# Design review: a minibinder for a globin-like protein from Baetidae

Target, a globin-like protein from Baetidae: MSGIVNTILGLFGLRQNAGLDVEDPATGLTPRQKGLVRSTWALVMPNIRTVSVDVLITFFETFPQYYPLFTSFAGLEVTDLRSNKKFTAHATTVFHALASLVDALDDTEVLVELCEKVGKAHISRKVPPGAFDDLKVTALKVLSTKLGNKLSPAAAEAWDKTLTAAFSLIKKELPAEDQE

Starting binder: MSDRERRLHAQLYRRAREAIDFIRELADDDDPDLRELAPDLEELLNDSAFVDYFFFFFFFGDADLLERARR

Structure prediction before any mutation:
Amino acid sequence: MSGIVNTILGLFGLRQNAGLDVEDPATGLTPRQKGLVRSTWALVMPNIRTVSVDVLITFFETFPQYYPLFTSFAGLEVTDLRSNKKFTAHATTVFHALASLVDALDDTEVLVELCEKVGKAHISRKVPPGAFDDLKVTALKVLSTKLGNKLSPAAAEAWDKTLTAAFSLIKKELPAEDQE
Amino acid sequence: MSDRERRLHAQLYRRAREAIDFIRELADDDDPDLRELAPDLEELLNDSAFVDYFFFFFFFGDADLLERARR
Repeated sequence: MSGIVNTILGLFGLRQNAGLDVEDPATGLTPRQKGLVRSTWALVMPNIRTVSVDVLITFFETFPQYYPLFTSFAGLEVTDLRSNKKFTAHATTVFHALASLVDALDDTEVLVELCEKVGKAHISRKVPPGAFDDLKVTALKVLSTKLGNKLSPAAAEAWDKTLTAAFSLIKKELPAEDQE
Repeated sequence: MSDRERRLHAQLYRRAREAIDFIRELADDDDPDLRELAPDLEELLNDSAFVDYFFFFFFFGDADLLERARR
């Protein structure tokens, strides 16, 4: 009696959770979380210039050790980057690449391939894997500031999971002993 | 070309086009290198191999690599 009842309740519980709570095995994201990422990203896109510049400037100010990796801007002070149009073009292009990650959330095979390509491209740049973790923290901070209460706790969690998953796939392609 | 590769290419092309359009809007007479970048990148969009590499040059990358890829 109790074993049959427990089995039926278990199957019923799975049915109740099958739609919005089934996690994508590559990202750990549920369909609800993917929706939160896409809807909040739609709020970012109209301001992509300002948001992208703010993220990279905050990143360099918080973690100055990463600025030398951006050799195209050698000789410029971080405080001069906001008025530099080449930097603005670079920052915005990075965020169009991030938009491509968001586009791929519903296409796991494409998402994984995109992240692997990005990771392999950074091997020659000797990017320490921790730079991606620090970039994630910076991006989440700026996103929270720009969106305010439009970034709900649930949406912030969804973004954290998204960037964690994507950057883990990227870092997987980097040398394990690369501490530079 | 596999279906996955085709889907990734189409997505990257769309986002690369948007980025190039933004660079074109940002350019003015005060930065002749930036003014020339968007037409050069737009010509390269006809090369499907370039589209697949577009984002490789822009994360922790160097814009000079785009000019080298053209060569």

The structures and all effects on binding described here come from computational prediction, and none has been measured.

## 1. Positions 15 and 60

Asparagine in place of the binder's Arg15, with glycine in place of Phe60, is predicted to be very harmful. In helix 1, Arg15 forms a salt bridge with target Asp103. In helix 3, Phe60 nestles among hydrophobic target residues including Phe70, Val127 and Phe132. The mutant cannot be placed reliably, perhaps because it gives up both holds at once, so the starting binder remains the current lead.

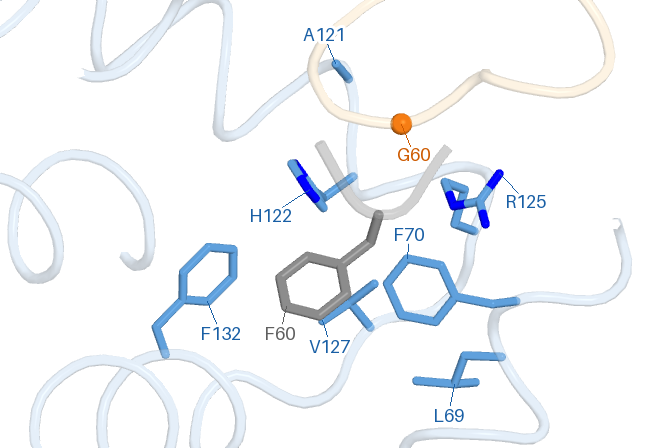
Glycine in place of Phe60 near target Phe70, Val127 and Phe132, with the old side chain gray, the new residue orange and target residues blue. The close-ups each come from a single predicted structure, whose polar contacts are dashed; the discussion ignores those that don't recur across predictions.

## 2. Positions 26 and 56

With methionine in place of both Leu26 and Phe56, the modelled interaction is essentially unchanged. Met26 keeps its helix 1 contacts with target Thr88 and Ala89 and adds Arg49. Met56, in helix 3, retains target Ala121 but loses Lys117 and Val118. The effects may be small or may cancel, and neither mutation is kept.

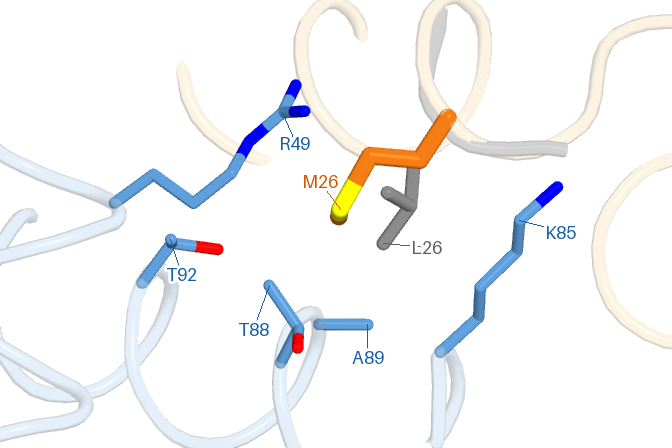
Methionine in place of Leu26, near target Arg49, Thr88 and Ala89.

## 3. Positions 12 and 58

Valine in place of Leu12 and alanine in place of Phe58 are together predicted to be helpful. Position 12 only grazes target Ser100 and Leu114, before and after. Position 58 exchanges packing against target Thr93 for light contact with Val94, Ala97 and His122. Smaller side chains may let helices 1 and 3 settle more comfortably. This mutant becomes the current lead.

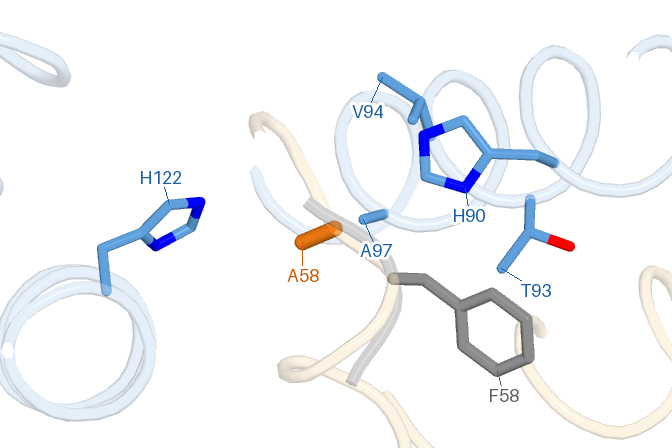
Alanine in place of Phe58, near target Thr93, Val94 and Ala97.

## 4. Positions 12 and 18

The modelled interaction gets much weaker with tyrosine in place of Val12 and isoleucine in place of Glu18. The original residues lie at the edge of contact, Val12 by target Ser100 and Leu114, Glu18 by Met45 and His96. Tyrosine may be too bulky here, but no dependable bound structure emerges to test that idea. The current lead stands.

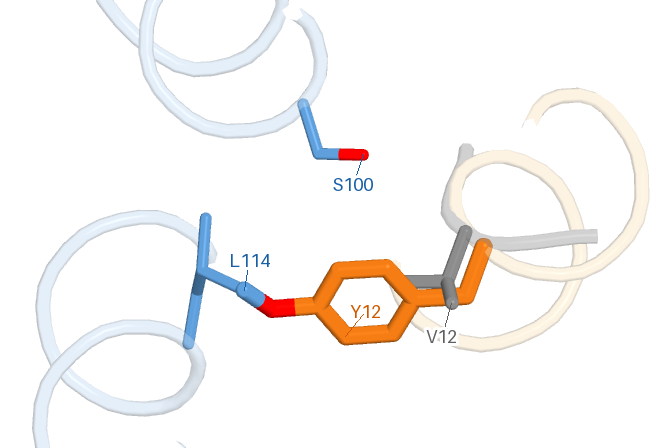
Tyrosine in place of Val12, near target Ser100 and Leu114.

## 5. Positions 11 and 15

Methionine in place of both Gln11 and Arg15 is predicted to be harmful. Met11 extends its packing to target Ser100 and Val110. Met15, however, leaves target Ala99 and Ser100 for His96 and cannot form arginine's salt bridge with Asp103. Losing that charge pair plausibly outweighs the added packing, and both mutations are dropped.

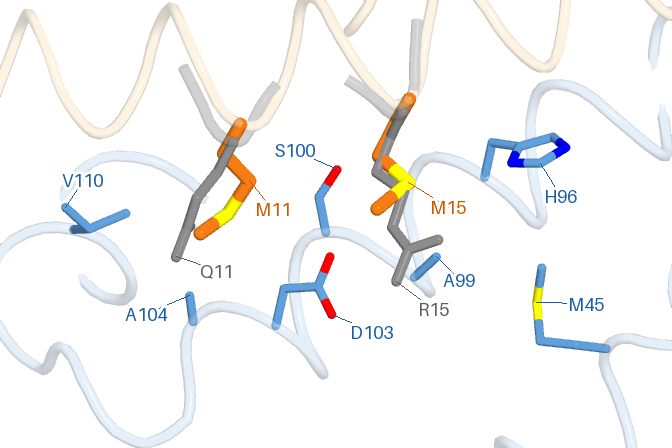
Methionines in place of Gln11 and Arg15, near target His96, Ser100 and Asp103.

## 6. Positions 8 and 12

With alanine in place of Leu8 and aspartate in place of Val12, the modelled interaction gets weaker. Leu8 spans target Val110, Glu113, Leu114 and Lys117, whereas alanine reaches only Glu113 and Leu114. Asp12 gains a salt bridge with target Lys117, which apparently cannot offset the lost packing or the cost of a charge near Leu114. Neither is retained.

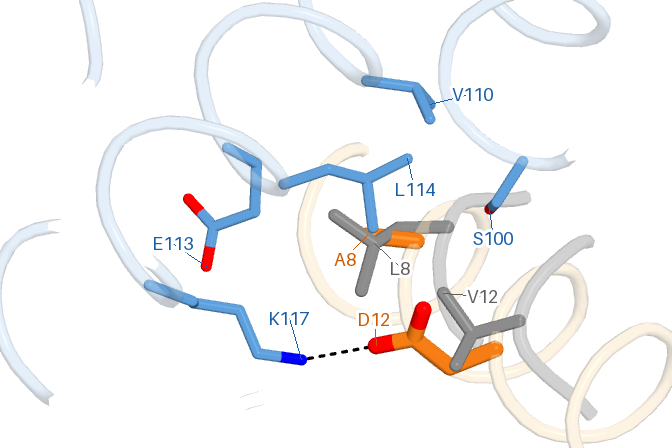
Alanine in place of Leu8 and aspartate in place of Val12, near target Val110, Leu114 and Lys117.

## 7. Positions 60 and 63

Threonine in place of Phe60, with phenylalanine in place of Ala63, is predicted to be helpful. Thr60 gives up the hydrophobic cluster around target Phe70 and rests against Arg125. Phe63, in helix 4, lies against target Lys86, where alanine had no lasting contact. The backbone of binder Ala58 also gains a hydrogen bond to target His90, suggesting that this region reseats. The deep aromatic contact thus appears dispensable, and the pair joins the current lead.

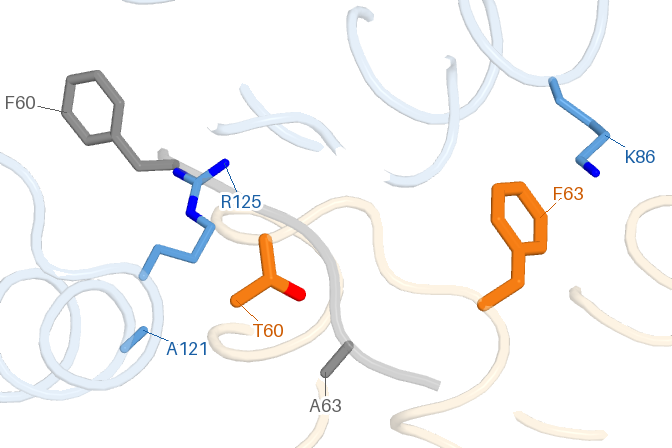
Threonine in place of Phe60 and phenylalanine in place of Ala63, near target Lys86 and Arg125, with the old binder overlaid on the new pose.

## 8. Positions 52 and 59

The modelled interaction gets weaker with proline in place of Asp52 and leucine in place of Phe59. Asp52's salt bridge with target Lys117 disappears, and proline may also distort helix 3. Phe59 covers target Val94, Ala97, Val118 and His122, but the smaller leucine retains only His122. Either loss could account for the result, and the current lead is unchanged.

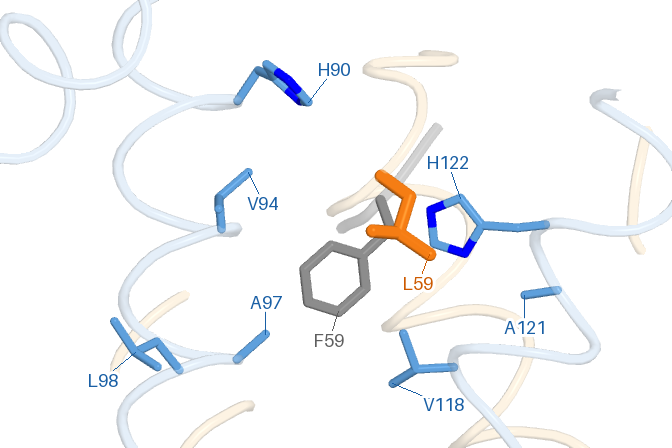
Leucine in place of Phe59, near target Val94, Ala97, Val118 and His122.

## 9. Positions 26 and 34

Aspartate in place of both Leu26 and Leu34 is predicted to be harmful. Asp26 gains a salt bridge with target Arg49 and a backbone hydrogen bond to Lys85, but loses packing on Thr88 and Ala89. Asp34, in helix 2, keeps target Lys85 and loses Lys86. Although positively charged, this patch seems to favor nonpolar contact at these positions, so the leucines stay.

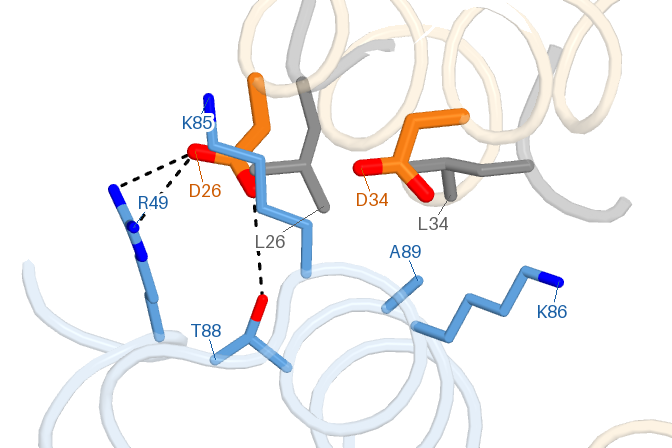
Aspartates in place of Leu26 and Leu34, near target Arg49, Lys85 and Lys86.

## 10. Positions 51 and 60

With tyrosine in place of Val51 and asparagine in place of Thr60, the modelled interaction gets weaker. Tyr51 leans on target Lys117 just as valine does, while Asn60 adds hydrogen bonds to target Arg125 and the backbone of Ala121. These contacts do not explain the decline. The mutant is set aside.

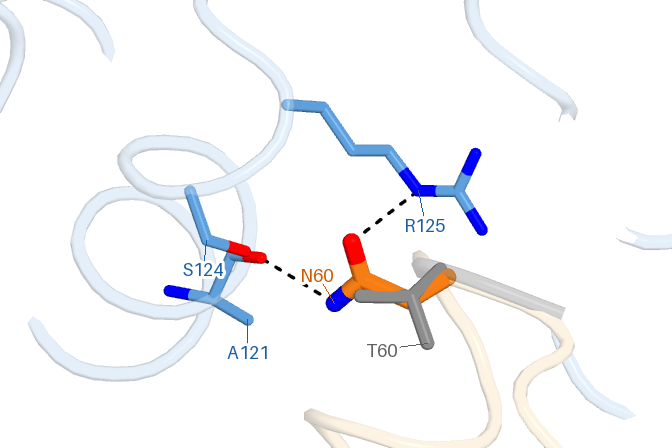
Asparagine in place of Thr60, near target Ala121 and Arg125.

## 11. Positions 8 and 31

Arginine in place of Leu8 and glutamate in place of Asp31 are jointly predicted to be harmful. Arg8 preserves leucine's packing and pairs with target Glu113, but brings positive charge close to Lys117. In the loop, Glu31 shifts to target Lys85, losing aspartate's salt bridge with Lys86. Repulsion and the lost pairing may both contribute, and neither mutation carries forward.

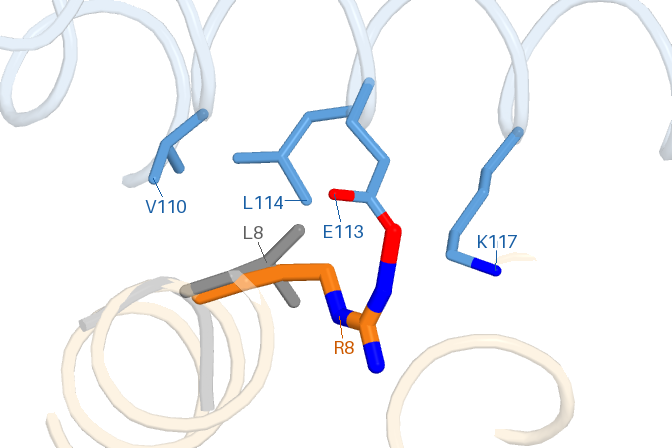
Arginine in place of Leu8, near target Glu113 and Lys117.

## 12. Positions 8 and 11

The modelled interaction gets stronger with glutamate in place of Leu8 and isoleucine in place of Gln11. Glu8 still packs against target Val110 and Leu114 and forms a salt bridge with Lys117, despite nearby Glu113. Ile11 gives up a hydrogen bond to the target's Ala104 backbone and packs on Ser100 and Ala104. Glutamate may suit position 8 by combining reach with a charge complementary to Lys117, though its share of the gain is unknown. This is now the current lead.

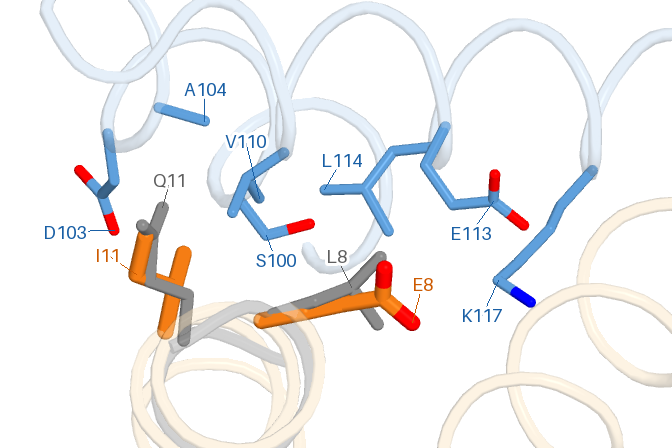
Glutamate in place of Leu8 and isoleucine in place of Gln11, near target Ser100, Ala104, Leu114 and Lys117.

## 13. Positions 57 and 61

Valine in place of Phe57, with lysine in place of Gly61, is predicted to be harmful. Val57 loses the ring's packing against target Thr93 and merely brushes His90. Lys61 reaches target Arg125, but replaces a glycine whose flexibility may matter in the loop after helix 3. Both original residues stay.

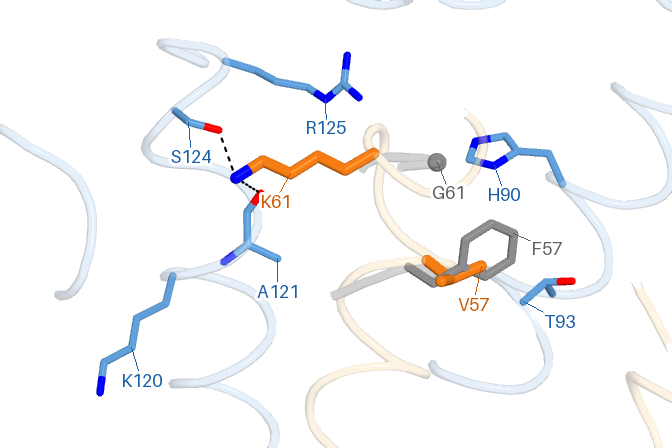
Valine in place of Phe57 and lysine in place of Gly61, near target His90, Thr93 and Arg125.

## 14. Positions 18 and 22

Aspartate in place of both Glu18 and Phe22 is predicted to be harmless, with no real gain. Phe22 lies across target Arg49, Thr88 and Thr92. Asp22 keeps Thr92 and makes a salt bridge with Arg49 and a hydrogen bond to His96, which Asp18 also contacts. Polar bonds seem to compensate for the missing ring, but the current lead stands.

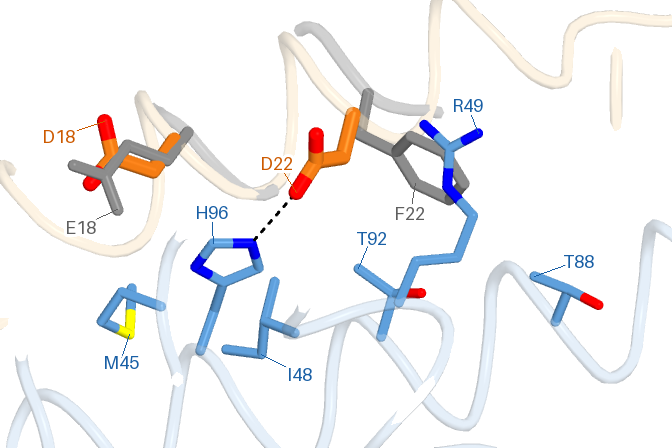
Aspartates in place of Glu18 and Phe22, near target Arg49, Thr92 and His96.

## 15. Positions 43 and 56

With glycine in place of Glu43 and glutamine in place of Phe56, the modelled interaction gets stronger. Position 43, in helix 2, has no persistent target contact in either form, and Gln56 touches target Ala121 as phenylalanine does. The contacts leave the gain unexplained, although position 56 evidently needs no ring. Both mutations enter the current lead.

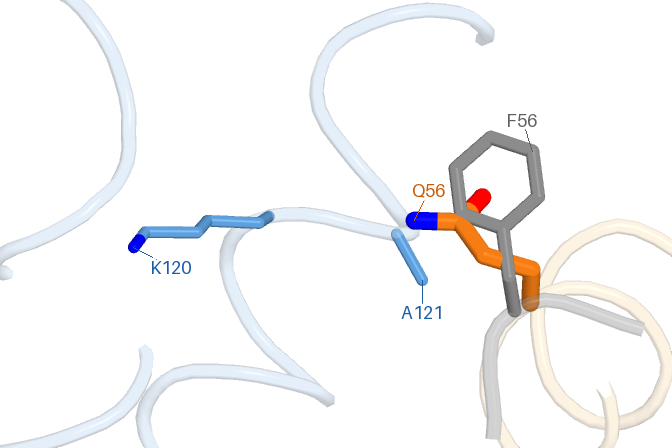
Glutamine in place of Phe56, near target Lys120 and Ala121.

## 16. Positions 41 and 46

Tyrosine in place of Leu41 and glycine in place of Asn46 are together predicted to be harmful. Neither original residue holds the target, and of the replacements only Tyr41, in helix 2, skims target Thr93. The cost may lie within the binder, through altered helix packing or a looser loop at position 46. Neither is kept.

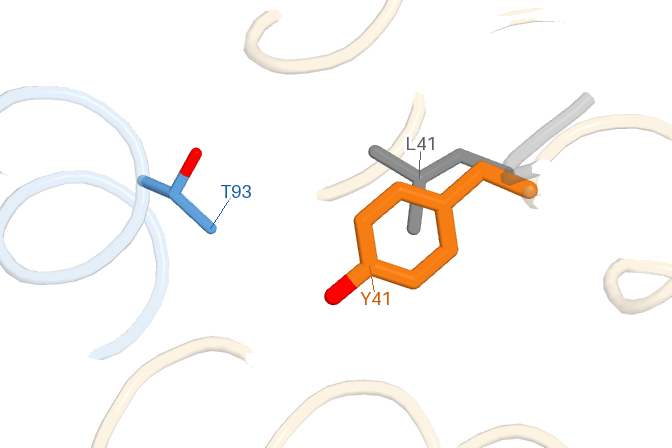
Tyrosine in place of Leu41, near target Thr93.

## 17. Positions 41 and 53

The modelled interaction gets much weaker when tyrosine in place of Leu41 comes with leucine in place of Tyr53. Tyr41 again skims target Thr93, position 53 stays out of lasting contact, and binder Asp33 loses its salt bridge with target Lys86. The steeper decline than with Gly46 suggests that Tyr53 supports the binder's fold from helix 3. This mutant is discarded.

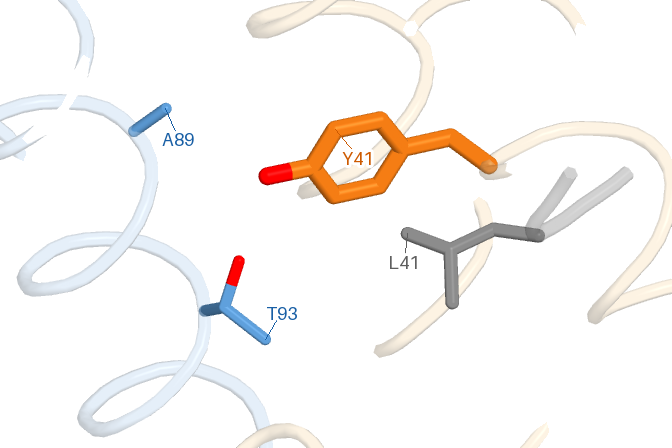
Tyrosine in place of Leu41, near target Ala89 and Thr93.

## 18. Positions 18 and 19

Aspartate in place of Glu18, with arginine in place of Ala19, is predicted to be very harmful. Asp18 packs against target His96, and Arg19 extends alanine's contact with His96 to Thr93. Meanwhile binder Phe54 loses Thr93 and Arg15 loses His96. Since Asp18 is tolerated in mutant 14, crowding by arginine is the likelier cause. The current lead is retained.

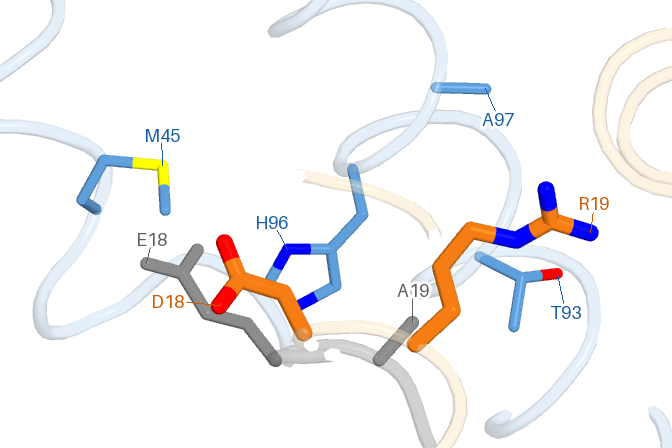
Aspartate in place of Glu18 and arginine in place of Ala19, near target Thr93 and His96.

## The resulting design and what the target favors

Mutant 15 is the best design overall, with a confidently modelled interface and a predicted interaction much stronger than the starting binder's. It carries Glu8, Ile11, Val12, Gly43, Gln56, Ala58, Thr60 and Phe63.

Final binder: MSDRERREHAIVYRRAREAIDFIRELADDDDPDLRELAPDLEGLLNDSAFVDYFFQFAFTGDFDLLERARR

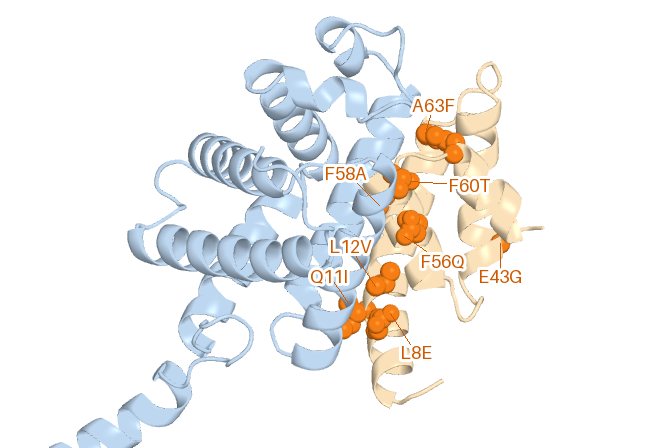
The final complex, with the target pale blue, the binder pale orange and side chains that differ from the start as orange spheres.

Because the mutations come in pairs, individual preferences are inferences. Along binder helix 1, the predictions favor complementary charges: Arg7 by target Asp107 and Glu109, Glu8 by Lys117, and Arg14 and Arg15 by Asp103. Between these they favor compact nonpolar residues at 11, 12 and 19. Position 22 accepts phenylalanine or aspartate. The target's 85–89 stretch suits nonpolar side chains at binder positions 26, 34 and 63, with Asp31 and Asp33 beside Lys86.

In helix 3, the favored arrangement keeps Phe55 and Phe59 on the hydrophobic surface around target Ala97 and Val118, Phe54 and Phe57 on Thr93, and Asp52 paired with Lys117. Smaller residues serve at 56, 58 and 60, followed by Gly61.

The predictions argue against bulk at binder positions 12 and 19, removing the positive charge at 15, proline at 52, shrinking Phe57 or Phe59, and exchanging both Leu26 and Leu34 for acids. They also favor preserving Leu41 and Tyr53, which may support the binder without contacting the target directly.